Q: The target is an SMP-30/gluconolaconase/LRE-like protein from Pseudomonadota: MNRLGRDEPLPPQMQGRWIGADDPLSELVVNGGTITCFGSVVNYDHKVIIEKDGALTVGLGVDDDSRIDDFQRENITGLVITPDGRFVVYNVRFGLEFVRPTP

The starting antibody Fv is: VH: EVQLVQSGAEVKKPGASVKVSCKASGYIKDYQIMHWVRQAPGQGLEWIGGILPLVGIAFYRRKFQGRVTMTADTSTSTVYMELSSLRSEDTAVYYCARGSSSSGAYYYWGQGTLVTVSS VL: DVQVTQSPSSLSASVGDRVTITCRSSESLLRYYGKIYFSWYLHKPGKAPQLLIYEASKRASGVPDRFSGSGSGTDFTLTISSLQPEDFATYYCQQYAYDPLTFGQGTKVEIK

Co-folded model of the target and the binder:
Amino acid sequence: MNRLGRDEPLPPQMQGRWIGADDPLSELVVNGGTITCFGSVVNYDHKVIIEKDGALTVGLGVDDDSRIDDFQRENITGLVITPDGRFVVYNVRFGLEFVRPTP
Amino acid sequence: EVQLVQSGAEVKKPGASVKVSCKASGYIKDYQIMHWVRQAPGQGLEWIGGILPLVGIAFYRRKFQGRVTMTADTSTSTVYMELSSLRSEDTAVYYCARGSSSSGAYYYWGQGTLVTVSS
Amino acid sequence: DVQVTQSPSSLSASVGDRVTITCRSSESLLRYYGKIYFSWYLHKPGKAPQLLIYEASKRASGVPDRFSGSGSGTDFTLTISSLQPEDFATYYCQQYAYDPLTFGQGTKVEIK
């Protein structure tokens, strides 16, 4: 229902540069609808934005069935801002917390 | 130092439900997924699904979709797996497992919970 | 589903033997960024499984160096260079690159 295209921006709270909470060499950059994770652009077609129980979640997807397996190999398939303001990205295998870089 | 402690063995009849708990202690990152894996007698290991306790998002293997529910209680560092409409082939040892902060491979395992489904 | 198939299903060996177990994935597990989401576990009856190898070739903490893993793509190998009494167990490979996560059927290593 609320499928947004790749060019629609992610929520403002997710925009900008992030580093891994447990690995500062891991970098995530959100610029509008473009997500760059570990130095590679995430190749997705659409997103769904869900607000529930104080969390803000973005689910990423692809339109073409032939690309689903490759997409599932990506480092992330979803992004969430928790009610207490923590930024976590996840896939079915694991989650990673990201924080703003410190000067 | 990290320990996953599961609830005790269960004996159930076909058609019933079972709810297994897995309590984490030690320094566990709450953004990691807690997975559930089972082993039926004489069989190998089978992944059931997992839950990200931080926000309660769960992922289920398709064959269990509709029969399994995973929930989390972050105040007690406990996750739950409930399996409904039990059949005799659901007799198994059920394990919770999770990765470390640096790896998604299963570094930490619970002791296992035997669920027996018999008529 | 991505299947991982182990060979052999069982083997008999003596203490000191070199043991090799193979695992074949139905899909390549070579990922972007050079990561390989593939692991090996040891499992004894009445105990929880124990992680031996992650990312195809990295030993988990506390695992003796007689255990080694290799492979990329579809063909993976676990080697025990000199089998010890505590190594008689069932070994499982696992891929964690694709949903659903899947394990091999197991290889039982028995004392000869």

A: All structures and outcomes here are predictions from modelled interfaces, not measurements.

Q: Numbering each chain sequentially, VH Val55 rests against target Val80. What does p.Val55Gln do?

A: Predicted affinity falls sharply, and no reliable pose emerges. A polar amide probably suits this hydrophobic patch poorly.

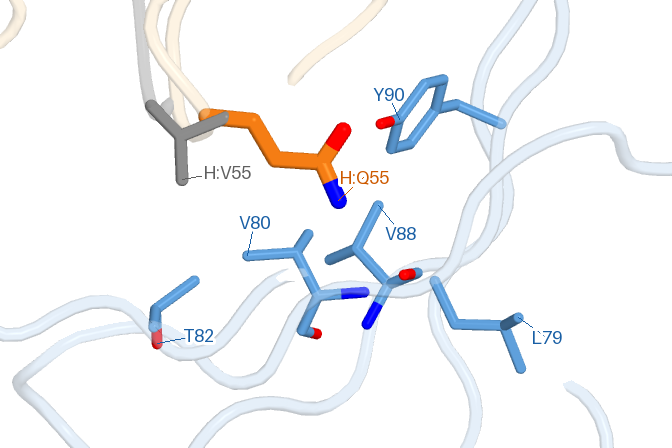
VH p.Val55Gln is overlaid on the earlier pose, with the old side chain gray, the new one orange, and target residues including Val80 and Tyr90 blue. Only one of the repeated predictions is pictured each time, with dashes for its possible hydrogen bonds; the discussion ignores those that don't recur across predictions.

Q: VH Tyr31 hydrogen-bonds to target Asp22 and lies against Val88, Gly95, Leu96 and Glu97. How does p.Tyr31His fare?

A: It scores below the parent sequence. Without a dependable pose, the cause is unclear.

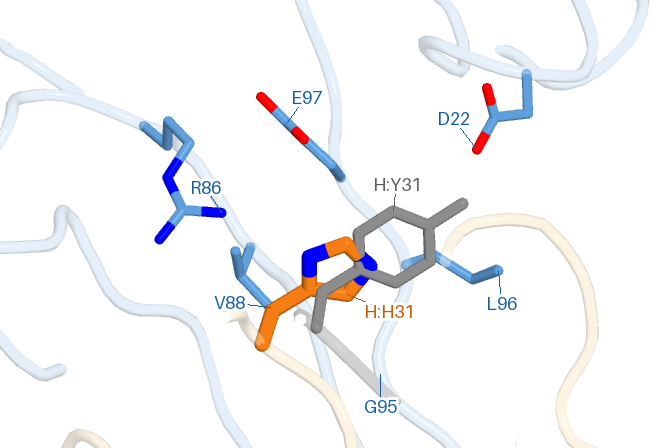
VH p.Tyr31His is shown near target Asp22, Val88 and Glu97.

Q: What about combining VH p.Val55Ile, VL p.Tyr32Ser and VL p.Ala97Ser? The old residues respectively touch target Val80, graze Glu74 and make a backbone hydrogen bond to Arg93.

A: The modelled interface improves, and all three enter the parent sequence. VH Ile55 meets target Tyr90, VL Ser32 grazes target Ser40 and Glu74, and VL Ser97 keeps the backbone bond. Isoleucine's extra hydrophobic reach may help, but no replacement can be credited alone.

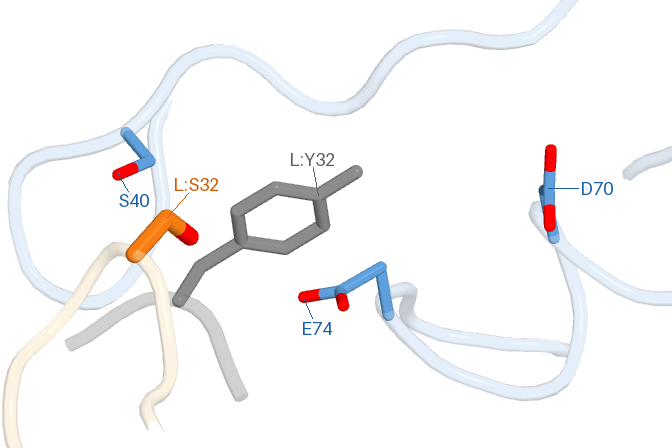
VL p.Tyr32Ser appears with target Ser40, Asp70 and Glu74.

Q: VH Leu52, in CDR-H2, leans on target Tyr90. What follows from p.Leu52Val?

A: The variant is inferior by the score. Valine still touches Tyr90, but despite gains elsewhere, VH Trp47, Leu54 and Ile55 each lose a contact. The shorter side chain may unsettle the surrounding packing.

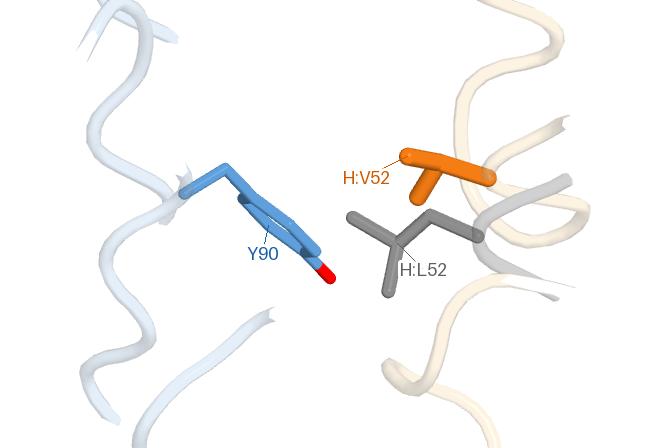
VH p.Leu52Val is drawn beside target Tyr90.

Q: In the parent sequence, VH Tyr31 still covers target Val88, Gly95, Leu96 and Glu97. What does p.Tyr31Arg give?

A: A much poorer predicted binder. Arginine forms a salt bridge with target Asp22 and touches Glu97, but VH Gln32 loses its bond to target Gly95, and VL Tyr37 leaves target Phe94. A long cation may be unwelcome near target Arg86.

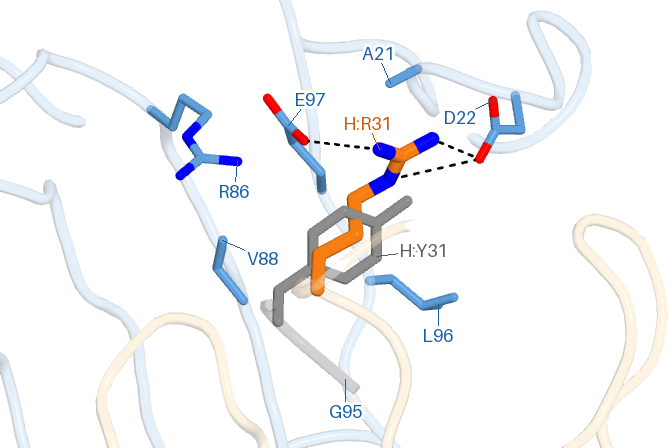
VH p.Tyr31Arg sits among target Asp22, Arg86 and Glu97.

Q: VH Leu52 and Ile55 contact target Tyr90, while VL Leu101 only brushes target Arg93. How do VH p.Leu52Val, VH p.Ile55Tyr and VL p.Leu101Trp do together?

A: They score far below the parent sequence, with no trustworthy pose. The valine is already unfavorable alone, and the bulky aromatics may add crowding, though their effects cannot be separated.

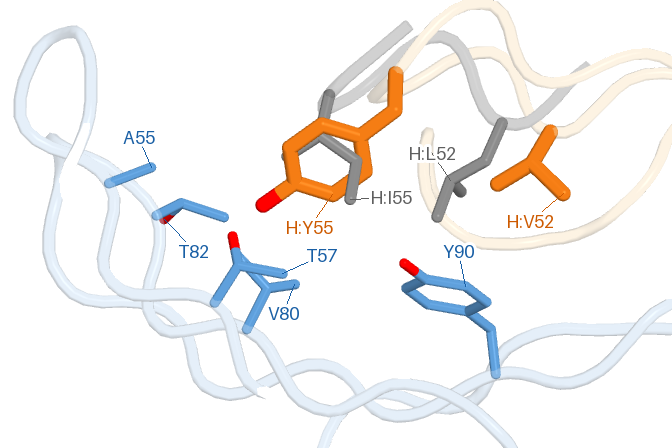
VH p.Ile55Tyr and p.Leu52Val are shown with target Val80, Thr82 and Tyr90.

Q: VH Phe59 lies against target Tyr90 and Val92. What happens with p.Phe59Asn?

A: The modelled interface deteriorates. Asparagine keeps only the Val92 contact, suggesting that a small amide cannot substitute for the ring against Tyr90.

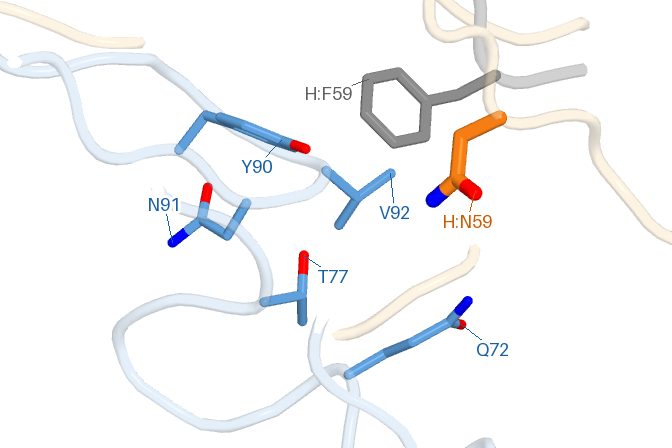
VH p.Phe59Asn appears near target Tyr90, Asn91 and Val92.

Q: And VH p.Tyr31Lys, replacing the ring that spans target Val88 and Gly95 through Glu97?

A: Predicted affinity falls steeply. Lysine retains contact with Val88 and Glu97. As with arginine, positive charge near target Arg86 is a plausible cause.

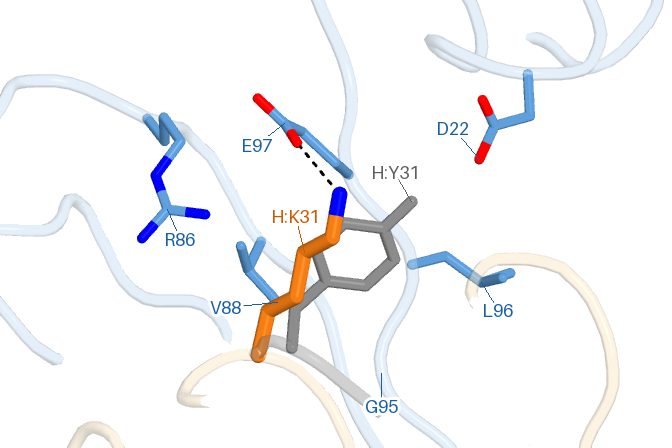
VH p.Tyr31Lys is drawn with target Arg86, Val88 and Glu97.

Q: What if that same tyrosine, with the same contacts, undergoes VH p.Tyr31Ser?

A: This variant is superior by the score and becomes the parent sequence. Serine touches target Val88 and hydrogen-bonds to Glu97. VH Lys29 gains a salt bridge to target Asp22, while VL Glu27 loses one to target Arg73. The ring seems dispensable when a small, neutral hydroxyl can pair with the target's carboxylate.

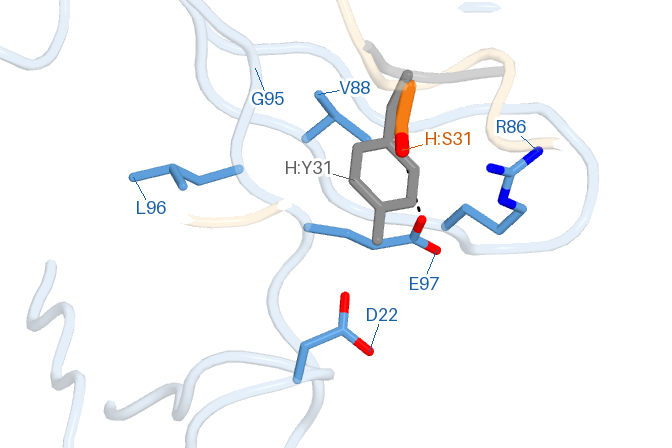
VH p.Tyr31Ser is shown beside target Asp22, Val88 and Glu97.

Q: VH Gln32 hydrogen-bonds to the backbone of target Gly95. How does p.Gln32Glu compare?

A: Predicted affinity is essentially unchanged, and the parent sequence stays. Glutamate makes no lasting contact, and VH Ile33 loses touch with target Val92. The Gly95 bond apparently contributes little.

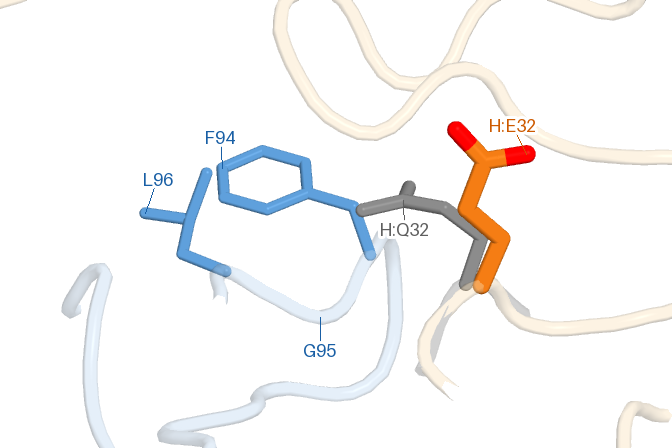
VH p.Gln32Glu appears alongside target Phe94, Gly95 and Leu96.

Q: The next step combines VH p.Gln32Ser, VH p.Ser103Lys and VL p.Ser97Ala. Beforehand, VH Gln32 bonds to target Gly95, VH Ser103 skims target Phe94, and VL Ser97 bonds to target Arg73 and Arg93. What results?

A: The modelled interface deteriorates greatly. Neither new VH residue holds a stable contact, and VL Ala97 keeps only the backbone bond to target Arg93. VL Tyr37 loses target Asn75 and Arg93, while VL Arg31 gains contact with target Glu74 but nears the like-charged Arg93. Removing the VL hydroxyl may disturb this network, although the step does not isolate it.

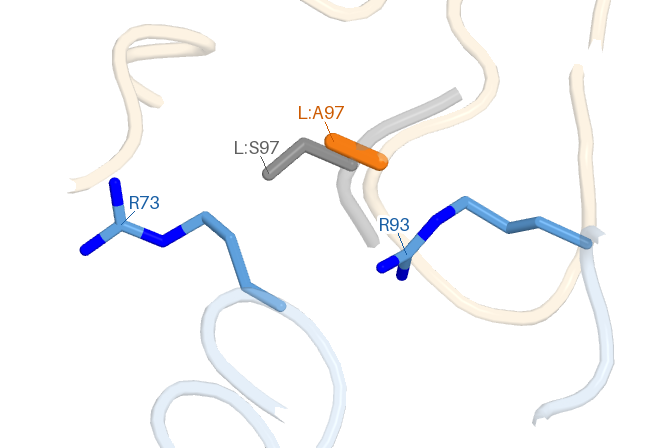
VL p.Ser97Ala is drawn with target Arg73 and Arg93.

Q: VH Ile57 sits against target Tyr90. What does p.Ile57Leu yield?

A: A better predicted binder, which becomes the parent sequence. Leucine keeps that contact, VH Ile55 loses its own with Tyr90, and VL Leu101 now meets target Val92. Different branching may ease the fit, but the contacts offer no clear explanation.

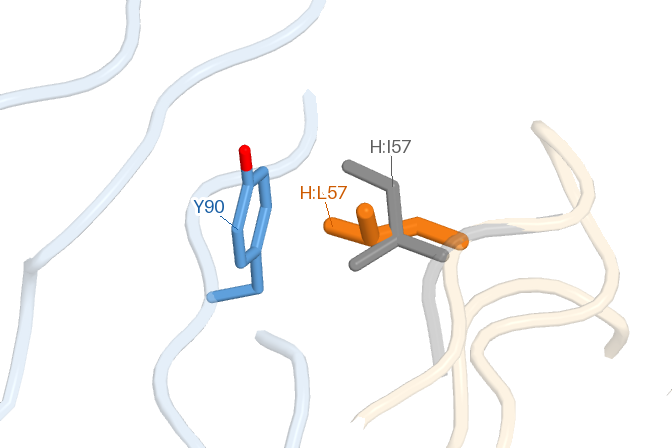
VH p.Ile57Leu is shown next to target Tyr90.

Q: VL Arg31 lies against target Arg73, close to its like charge, and hydrogen-bonds to its backbone. What about p.Arg31Lys?

A: It is far inferior by the score. Lysine keeps the bond but loses the packing, and VL Leu29, Tyr33 and Tyr96 lose contacts with target Arg73, Glu74 and Arg93, respectively. Arginine's flat guanidinium group may organize this region in a way lysine cannot.

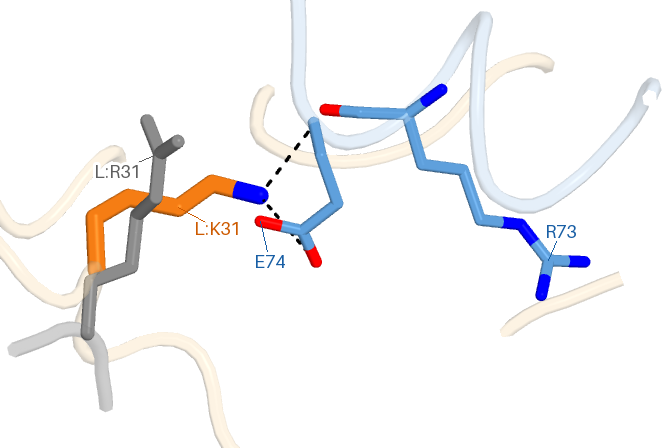
VL p.Arg31Lys appears near target Arg73 and Glu74, with the old binder overlaid on the new pose.

Q: VL Asp99, in CDR-L3, touches target Gln72 and Val92. How does p.Asp99Pro fare?

A: Predicted affinity falls a long way. Proline contacts target Arg73, Val92 and Arg93, but the binder shifts. Despite new contacts elsewhere, VH Lys29 and Asp30 lose their salt bridges and VH Ser31 its hydrogen bond. Proline's rigid backbone may reshape the loop and displace the Fv.

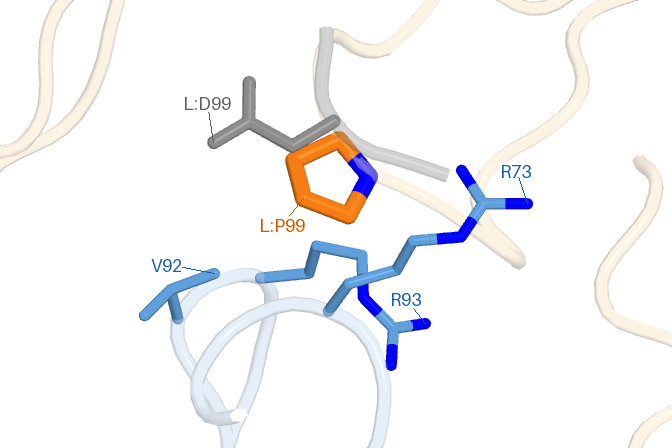
VL p.Asp99Pro is shown with target Arg73, Val92 and Arg93, with the old binder superposed on the new pose.

Q: What does VH p.Leu52Asn do where leucine meets target Tyr90?

A: It scores far below the parent sequence. Asparagine still touches Tyr90, but the pose moves, and the same polar links from VH Lys29, Asp30 and Ser31 give way to other contacts. Together with the valine result, this suggests that both leucine's length and its hydrophobicity matter.

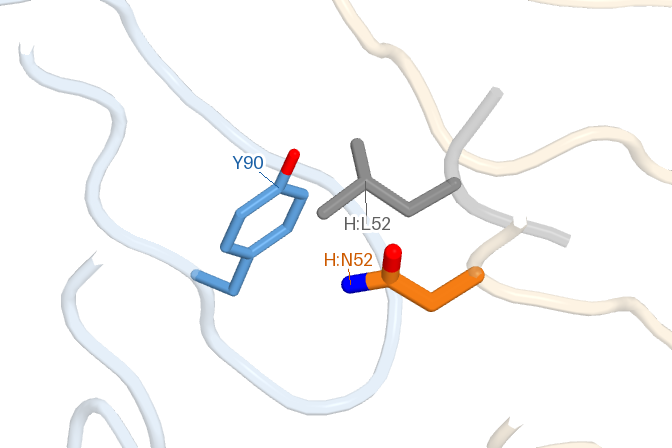
VH p.Leu52Asn is drawn against target Tyr90.

Q: Which design is best overall?

A: The one carrying VH p.Tyr31Ser, p.Val55Ile and p.Ile57Leu with VL p.Tyr32Ser and p.Ala97Ser. It scores far above the start, and its interface is confidently modelled: VH: EVQLVQSGAEVKKPGASVKVSCKASGYIKDSQIMHWVRQAPGQGLEWIGGILPLIGLAFYRRKFQGRVTMTADTSTSTVYMELSSLRSEDTAVYYCARGSSSSGAYYYWGQGTLVTVSS VL: DVQVTQSPSSLSASVGDRVTITCRSSESLLRSYGKIYFSWYLHKPGKAPQLLIYEASKRASGVPDRFSGSGSGTDFTLTISSLQPEDFATYYCQQYSYDPLTFGQGTKVEIK

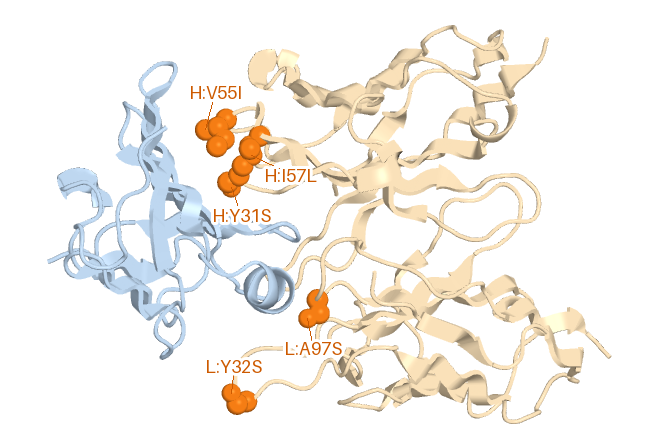
The whole final complex shows the target in pale blue, the binder in pale orange and the side chains that differ from the start as orange spheres.

Q: What does this target want from a binder?

A: The predictions favor a hydrophobic CDR-H2, with VH Leu52, Leu57 and Phe59 around target Tyr90, VH Ile55 on target Val80, and VH Leu54 on target Thr82 and Val88. Nearby, VH Ile33, His35 and Trp47 cover target Val92 through Phe94.

In CDR-H1 they favor polar partners: VH Lys29 for target Asp22, VH Asp30 for target Arg86, and the small VH Ser31 for target Glu97. Around target Arg73 and Arg93, they favor VL Arg31 and Ser97 amid VL Tyr37, Tyr96 and Tyr98.

They disfavor long cations or histidine at VH 31, polar amides at VH 52, 55 and 59, valine at VH 52, lysine at VL 31 and proline at VL 99.